Q: The target is uridylate kinase, with this sequence: MKIVFSLGGSVIVPGDIDSKFIKDFSNFIKRIAKKYKISIVCGGGSTARKYIASVPQLDDISKHEIAIKATHLNAMLIAKLVKGKFSEEAPEKIAKGINKELIVSGGYKPGWTTDVDATIIAKEAKADLLINVTNVNYVYDSDPKINKGAKKIERIKWDEFLKLPAMQPGPGAHFVFDLEAAKICQKAKIKVVVVGKDIKNIENLIECKKFEGTLIE

The starting minibinder is: DEELKESLIKFLDKDFKYFEENFEKSEDLKGDEEFFENKKAWSEFLKEAIKNGDYEPFFNYKLF

Computed backbone of the complex, before any changes:
């Protein structure tokens, strides 16, 4: 089974580095990498945002380059912890290596979120599953912080996902997966599961046991 | 504060220009005008939030 993880920057660096999560996740990955073919893509989190916000005087090309490097910093940290290989290569090339080694990567180019990088790896590797690890346990139909009637979603088709109020700009927006990545997944028929940071829950998902999260297919 | 707002708005404008370049080259997305307008509406939403002093969408929206 081939699995691609998209680690949201918000789970690695929600403010400060979440040392407990990265330790538990890395130990989990080292264990399951003996049985499964794995690739991991890391987002920038608050690190990227802090750098960009701190240098209003810099040109925007430089800011985008710095934001990409923040994803690489997180990816190298995870690569070292899982005893995998950090790569800056194009996601198409990274996908070709999935059967040979555990590769951890970040953002490849400006204008992409790391969800797009992860999606391209999953598409090119013909991965069985793309796991989007986020700071929420479910996709909701609208932002549960604003709308007490917001409903968690356990299973949804791509076309319905893209029409959710949460996926539209405006009040109740609750953006959990990149729209460009979602369109690519829809066209390529890639299964995405949105989960939170609970390692046992992620293990249940991979072992085809009952889990808490949202399947998009 | 106004310097920060202007800086983040410019960053989002540049990010949208990168999206435009990638969109035109994308075999999966090229020509999908409904998707293009949706991405444009998201970009405008993020910029409007910043103008109103609401930075949470910028920090929570996946840029990278």

All structures and binding outcomes here are computed predictions, not assay measurements.

Might the N38L+D54N variant be expected to bind the target more poorly?

A: No; it should bind better, and it becomes the reference, the design that changes are made to and judged against. Binder Asn38, in helix 2, only grazes the target, whereas Leu38 rests against target Leu179, plausibly a better hydrophobic match. Binder Leu8 also gains contact with target Ala53. Loop position 54 makes no lasting contact either way, though its effect isn't isolated.

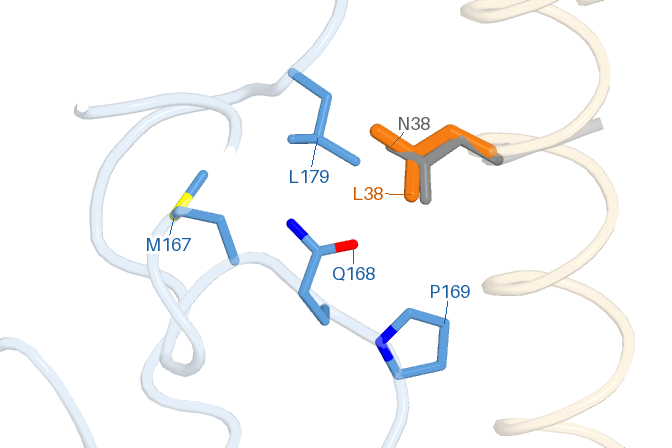
N38L beside target Met167, Gln168, Pro169 and Leu179, with the old side chain gray, the new one orange and target residues blue. Only one of the repeated predictions is pictured each time, with dashes for its possible hydrogen bonds; the discussion ignores those that don't recur across predictions.

Q: How does binding shift, if at all, with E3Y+D32A+F45Y?

A: It is predicted to shift downward, so the reference stays. Binder Tyr45 adds a hydrogen bond to the backbone of target Gly170, but Tyr3 largely loses target Pro56, and Ala32 cannot keep the salt bridge to target Lys183. Those losses may outweigh the gain.

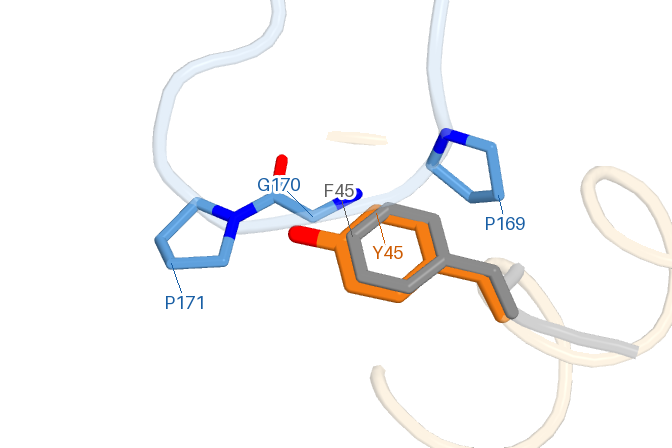
F45Y beside target Pro169, Gly170 and Pro171.

Q: Say whether F19L+F58M hurts or helps binding.

A: It hurts greatly in the prediction. Binder Phe58, in helix 3, lies against target Arg49 and hydrogen-bonds to it through its backbone; Met58 does neither. Leu19 loses a faint contact with target Glu180, and helix 1 loses packing at target Ile52 and Ala53. The phenylalanines may help hold the binder's helices in position.

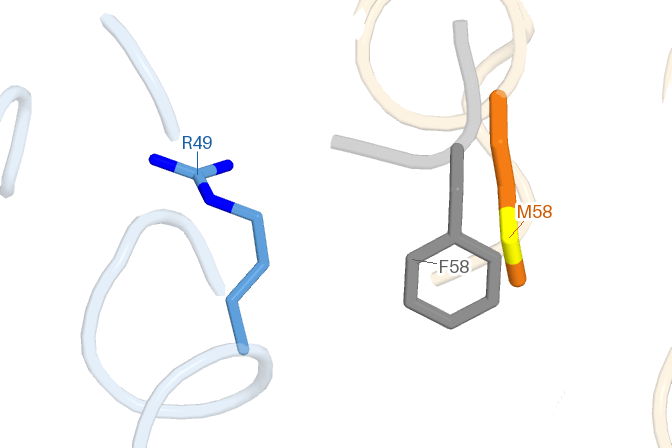
F58M beside target Arg49.

Q: What would you anticipate from E3S+D15E+E27D?

A: A predicted decline. Binder Glu15 keeps the hydrogen bond to target His64 and adds packing, but Ser3 lets go of target Pro56, and Asp27 loses a backbone hydrogen bond to target Lys187. Small losses at separate sites may add up.

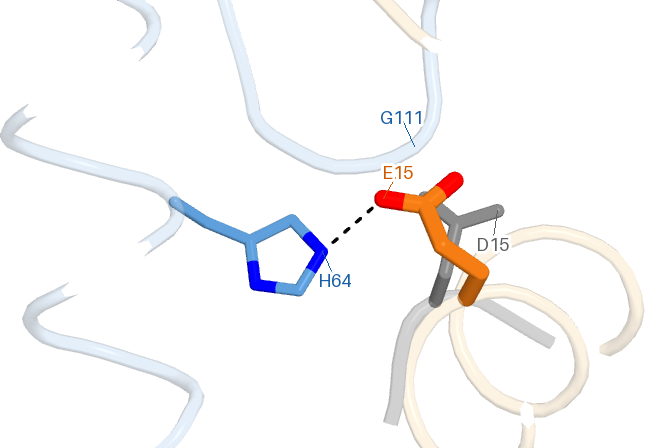
D15E beside target His64 and Gly111.

Q: Might D28Y+F64Y be expected to bind more poorly?

A: No; it should bind better, and both changes enter the reference. In the binder's loop, Tyr28 trades a salt bridge with target Lys123 for a hydrogen bond and packing, still touching target Ile184 and Lys187. At the binder's tail, Phe64 lies against target Arg49, while Tyr64 sits among target His64, Ala67, Ile68 and Pro110, hydrogen-bonding to that histidine and the Gly111 backbone. Both sites seem to suit a ring with a polar tip, although binder Asp15 and Phe58 lose hydrogen bonds.

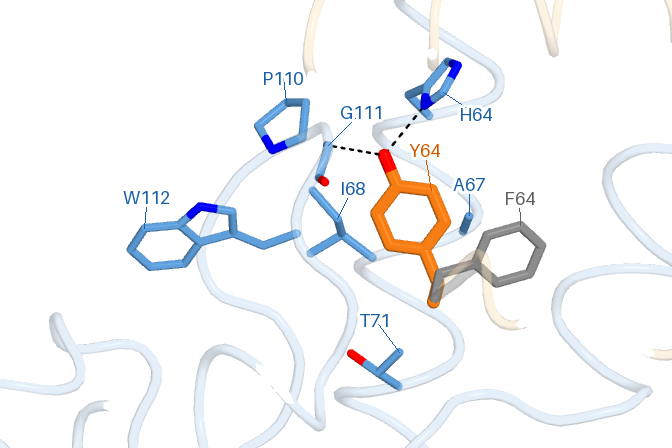
F64Y among target His64, Ala67, Ile68, Pro110 and Gly111.

Q: Can you tell me how binding shifts with F19Y+N22Y+D32A?

A: Sharply downward, as modelled. Binder Ala32 forfeits salt bridges to target Lys183 and Lys187, and Tyr22 exchanges a hydrogen bond to target Lys109 for contact with target Trp112. Tyr19 meets target Glu180 as before. Removing the lysines' polar partners is a plausible cause.

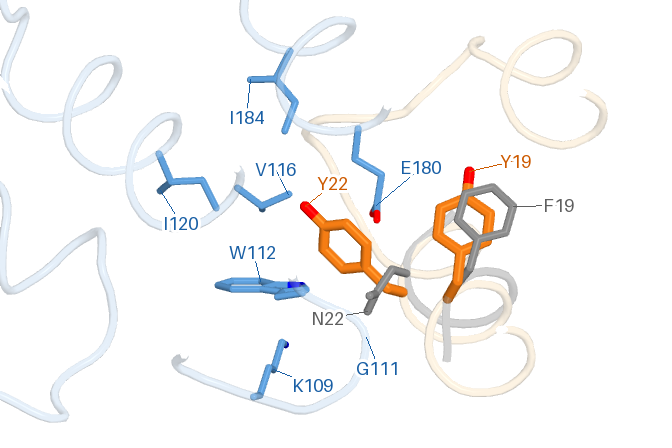
N22Y and F19Y near target Lys109, Trp112 and Glu180.

Q: Does F35W+K62E hurt or help?

A: It is predicted to hurt badly. Binder Trp35 covers the same target residues as Phe35: Leu179, Glu180 and Lys183. In the binder's tail, Lys62 pairs with target Asp115 and bonds to the Val176 backbone, whereas Glu62 bonds only to target Ser10. An acid may be unwelcome near that aspartate, though the bulkier tryptophan could also contribute.

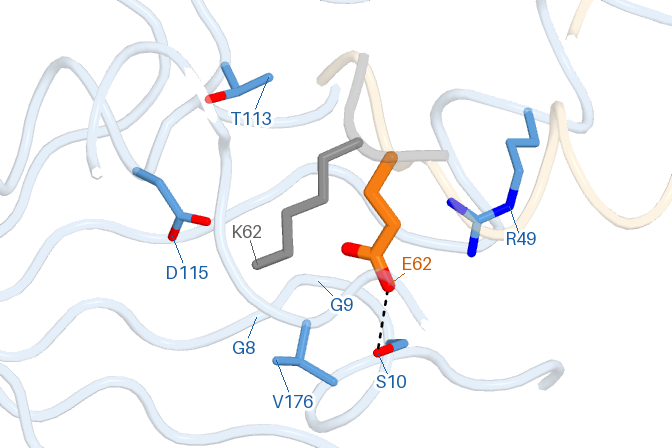
K62E near target Ser10, Asp115 and Val176.

Q: What outcome would you expect from F19H+K62A?

A: A large computed decline. Binder Ala62 loses the lysine's contacts, His19 moves from target Glu180 to Gly111, and helix 1 loses packing at target Ile52, Ala53 and Pro56. Such scattered losses suggest that the whole binder shifts.

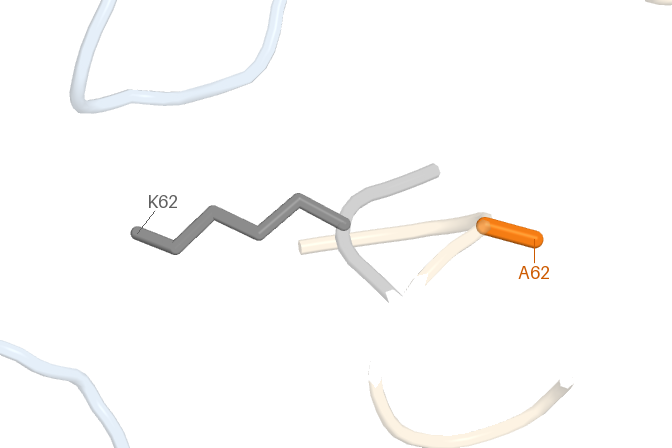
K62A, with the old binder laid onto the new pose and no target residue near enough to draw.

Q: Might F35D+Y61A bind more poorly?

A: Yes, much poorer binding is expected. Binder Asp35 gains a salt bridge to target Lys183 but abandons Leu179 and Glu180 on that helix. Ala61 keeps its backbone bond to target Arg49 but loses target Phe175. A new charge pair apparently cannot replace the aromatic packing.

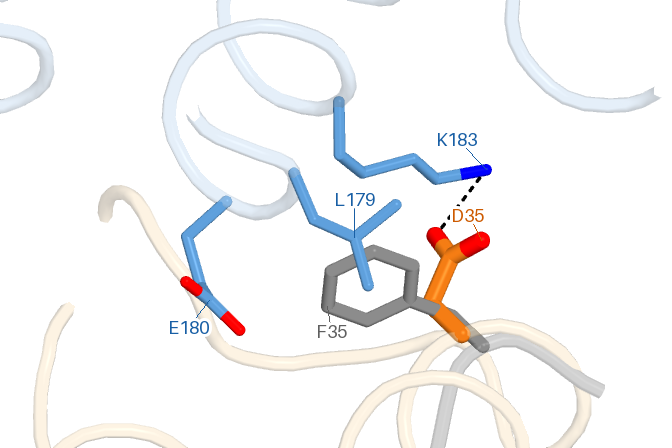
F35D beside target Leu179, Glu180 and Lys183.

Q: Which way, if any, does binding shift with W42V+F45Y+K62P?

A: Upward in the prediction, making this the reference. Binder Val42 retains target Pro169 and Phe175 from tryptophan's wider footprint, losing a bond to the target's Met167 backbone. Tyr45 adds a hydrogen bond to the backbone of target Gly170. Pro62 gives up the salt bridge to target Asp115 and settles against target Phe175 and Asp178. Proline may steady the tail as glutamate and alanine cannot, but no change earns the credit alone.

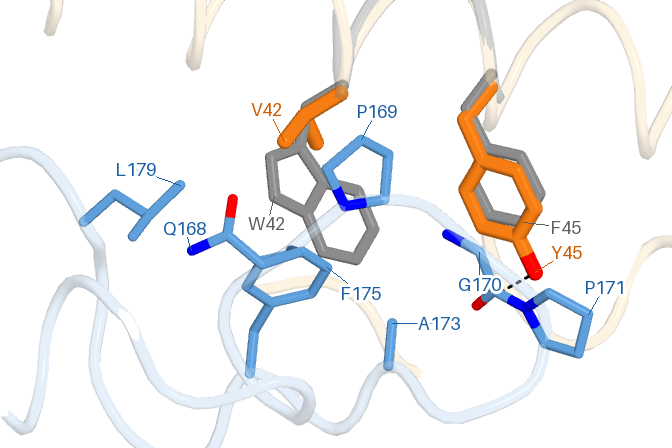
W42V and F45Y near target Pro169, Gly170 and Phe175.

Q: Say whether F19R+F35Y hurts or helps.

A: It hurts predicted binding. Binder Arg19, unlike the loosely touching phenylalanine, forms a salt bridge to target Asp178 and meets target Gly111, which binder Tyr18 loses. Tyr35 keeps the old ring's partners. The contacts don't clearly explain the decline.

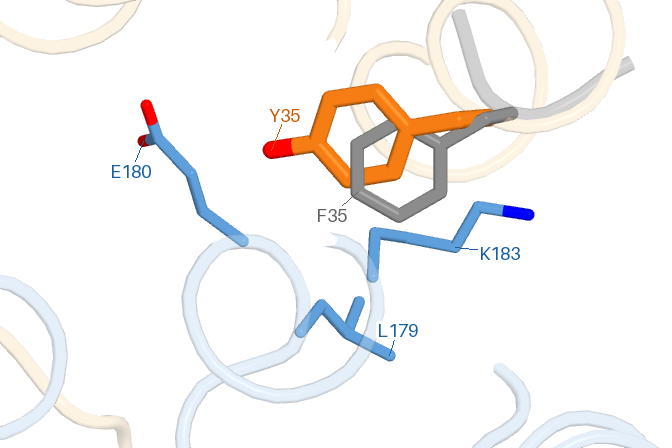
F35Y beside target Leu179, Glu180 and Lys183.

Q: If you tried L29E+D32T, what would you anticipate?

A: A steep predicted decline. Binder Leu29 lies along target Glu180 and Lys183, but Glu29 leaves them, perhaps repelled by the acid. Thr32 loses the salt bridge to that lysine, and binder Tyr28 slips off target Lys123 and Ile184. This loop seems to need both nonpolar packing and charge pairing.

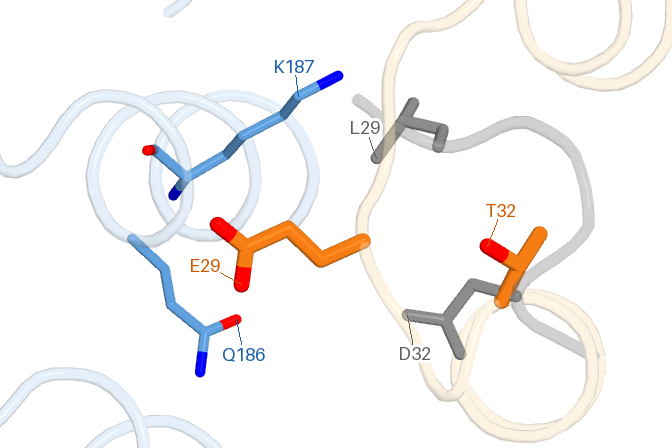
L29E and D32T near target Gln186 and Lys187, with the old binder laid onto the new pose.

Q: Might F11L+Y18D+Y64F be expected to bind more poorly?

A: Yes, far poorer binding is expected. Binder Leu11 loses target Ile52, and Asp18 loses target His64 and Pro110. Without its hydroxyl, binder Phe64 no longer bonds to target His64 or Gly111, and its backbone bond moves from target Gly44 to Thr114. Dismantling the aromatic cluster around the histidine is the likely cost.

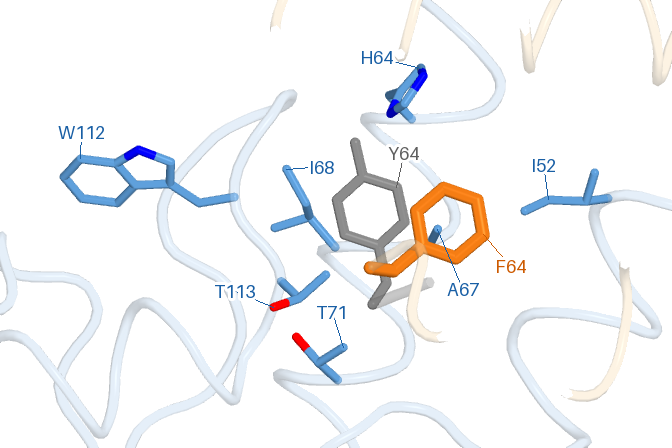
Y64F among target Ile52, His64, Ala67 and Ile68.

Q: How does binding shift, if at all, with N22D+F58N?

A: Downward, as computed. Binder Asp22 turns glancing contacts into a salt bridge with target Lys109 and a hydrogen bond with target Trp112, but approaches the like-charged target Glu180. Asn58 loses a faint contact with target Arg49, which binder Phe59 and Tyr61 also release. Either repulsion or that loosening could be responsible.

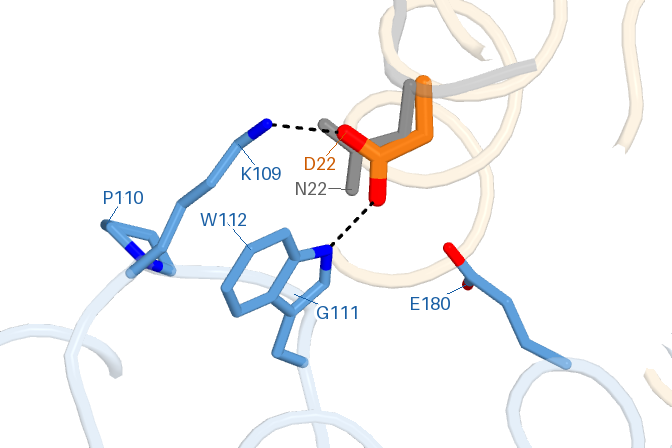
N22D near target Lys109, Trp112 and Glu180.

Q: Does L8M+F11G hurt or help?

A: It should hurt severely, according to the prediction. Binder Phe11 fits against target Ile52, Lys63 and His64, and glycine has no side chain to fill that space. Met8 makes no lasting contact, and the start of helix 1 loses target Ala53 and Pro56. Glycine may also destabilize the helix.

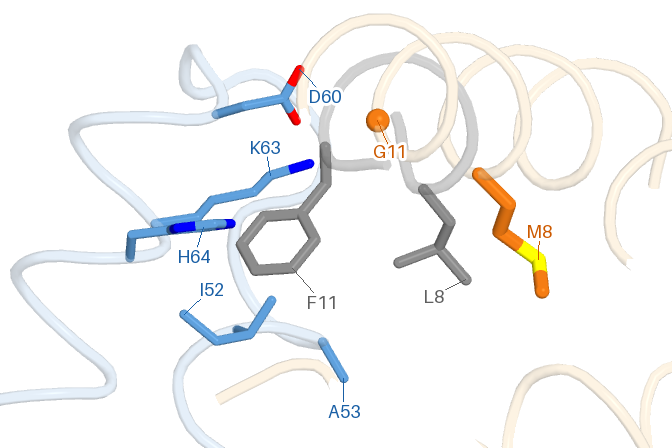
F11G and L8M near target Ile52, Ala53, Asp60, Lys63 and His64.

Q: What would you anticipate from K10R+F19I+F58M?

A: A decline in modelled binding. Binder Lys10 merely brushes target Asp60; Arg10 bonds to the backbone of target Pro56 but brings its positive charge near target Lys63. Binder positions 19 and 58 hardly meet the target before or after, so any cost there may be structural.

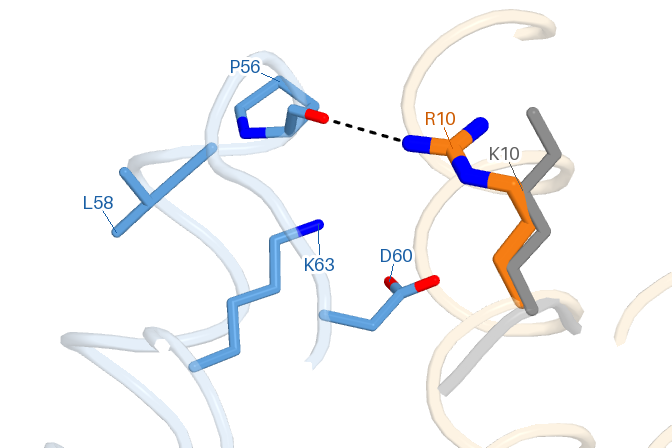
K10R near target Pro56, Asp60 and Lys63.

Q: Might L4Y+L38M bind more poorly?

A: No; predicted binding is similar, and the reference stays. Binder Tyr4 still meets target Ala53, and Met38 still meets target Leu179. Both sites appear to tolerate another largely nonpolar side chain.

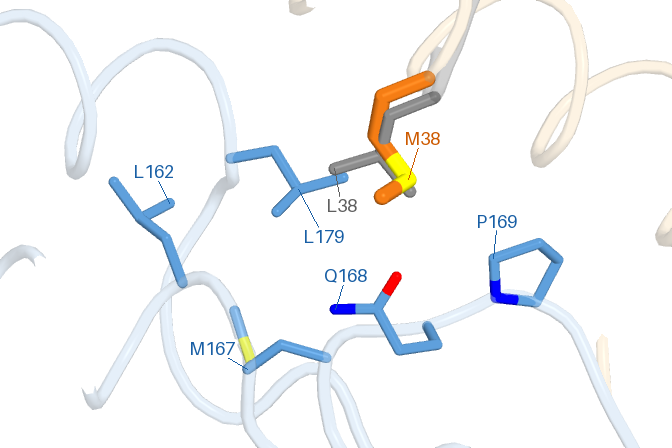
L38M near target Leu162, Pro169 and Leu179.

Q: Can you tell me how binding shifts with D15A+Y45I+L63Q?

A: It is expected to shift downward. Binder Ile45 keeps target Pro169 but loses both packing and the hydrogen bond at target Gly170. Ala15 scarcely reaches target His64, and Gln63 loses a backbone bond to target Arg49. Any of these losses could matter.

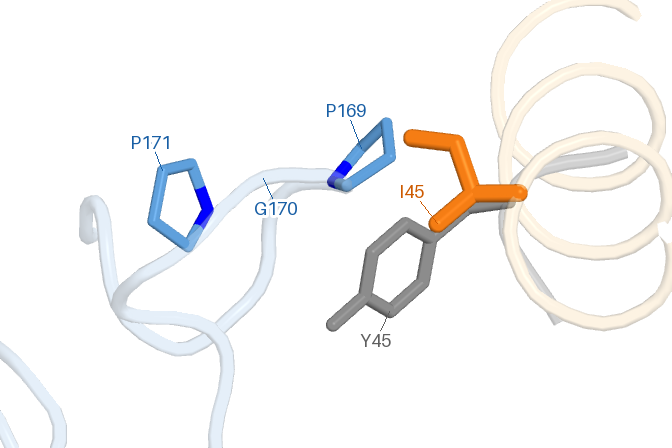
Y45I beside target Pro169, Gly170 and Pro171.

Q: Which design comes out best overall?

A: The reference from round ten, carrying D28Y+N38L+W42V+F45Y+D54N+K62P+F64Y. It is predicted to bind far better than the start, with a confidently modelled interface. Its sequence is: DEELKESLIKFLDKDFKYFEENFEKSEYLKGDEEFFELKKAVSEYLKEAIKNGNYEPFFNYPLY

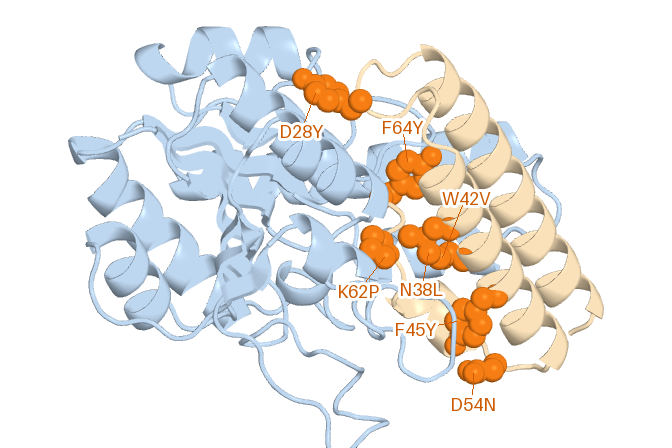
The final complex, with the target pale blue, the binder pale orange and side chains that differ from the start as orange spheres.

Q: What does this target want from a binder?

A: The predictions favor aromatic and nonpolar packing supported by hydrogen bonds, though every round combines changes, so individual roles are inferred. Binder Phe11, Tyr18 and Tyr64 surround target His64. Along the target helix from Leu179 to Lys187, the favored binder residues are Tyr28, nonpolar Leu29 and Phe35, leucine or methionine at 38, and an acidic Asp32 facing target Lys183.

The target loop from Pro169 to Phe175 suits binder Tyr45 and Tyr61 alongside compact Val42 and Pro62, while the backbone of the binder's tail holds target Arg49.

The predictions disfavor stripping those aromatic rings, putting acids at nonpolar contacts and bringing like charges together. Every variant replacing binder Phe19 or Phe58 also fares worse, despite their sparse target contacts in the final design, and a new salt bridge is no guarantee of better predicted binding.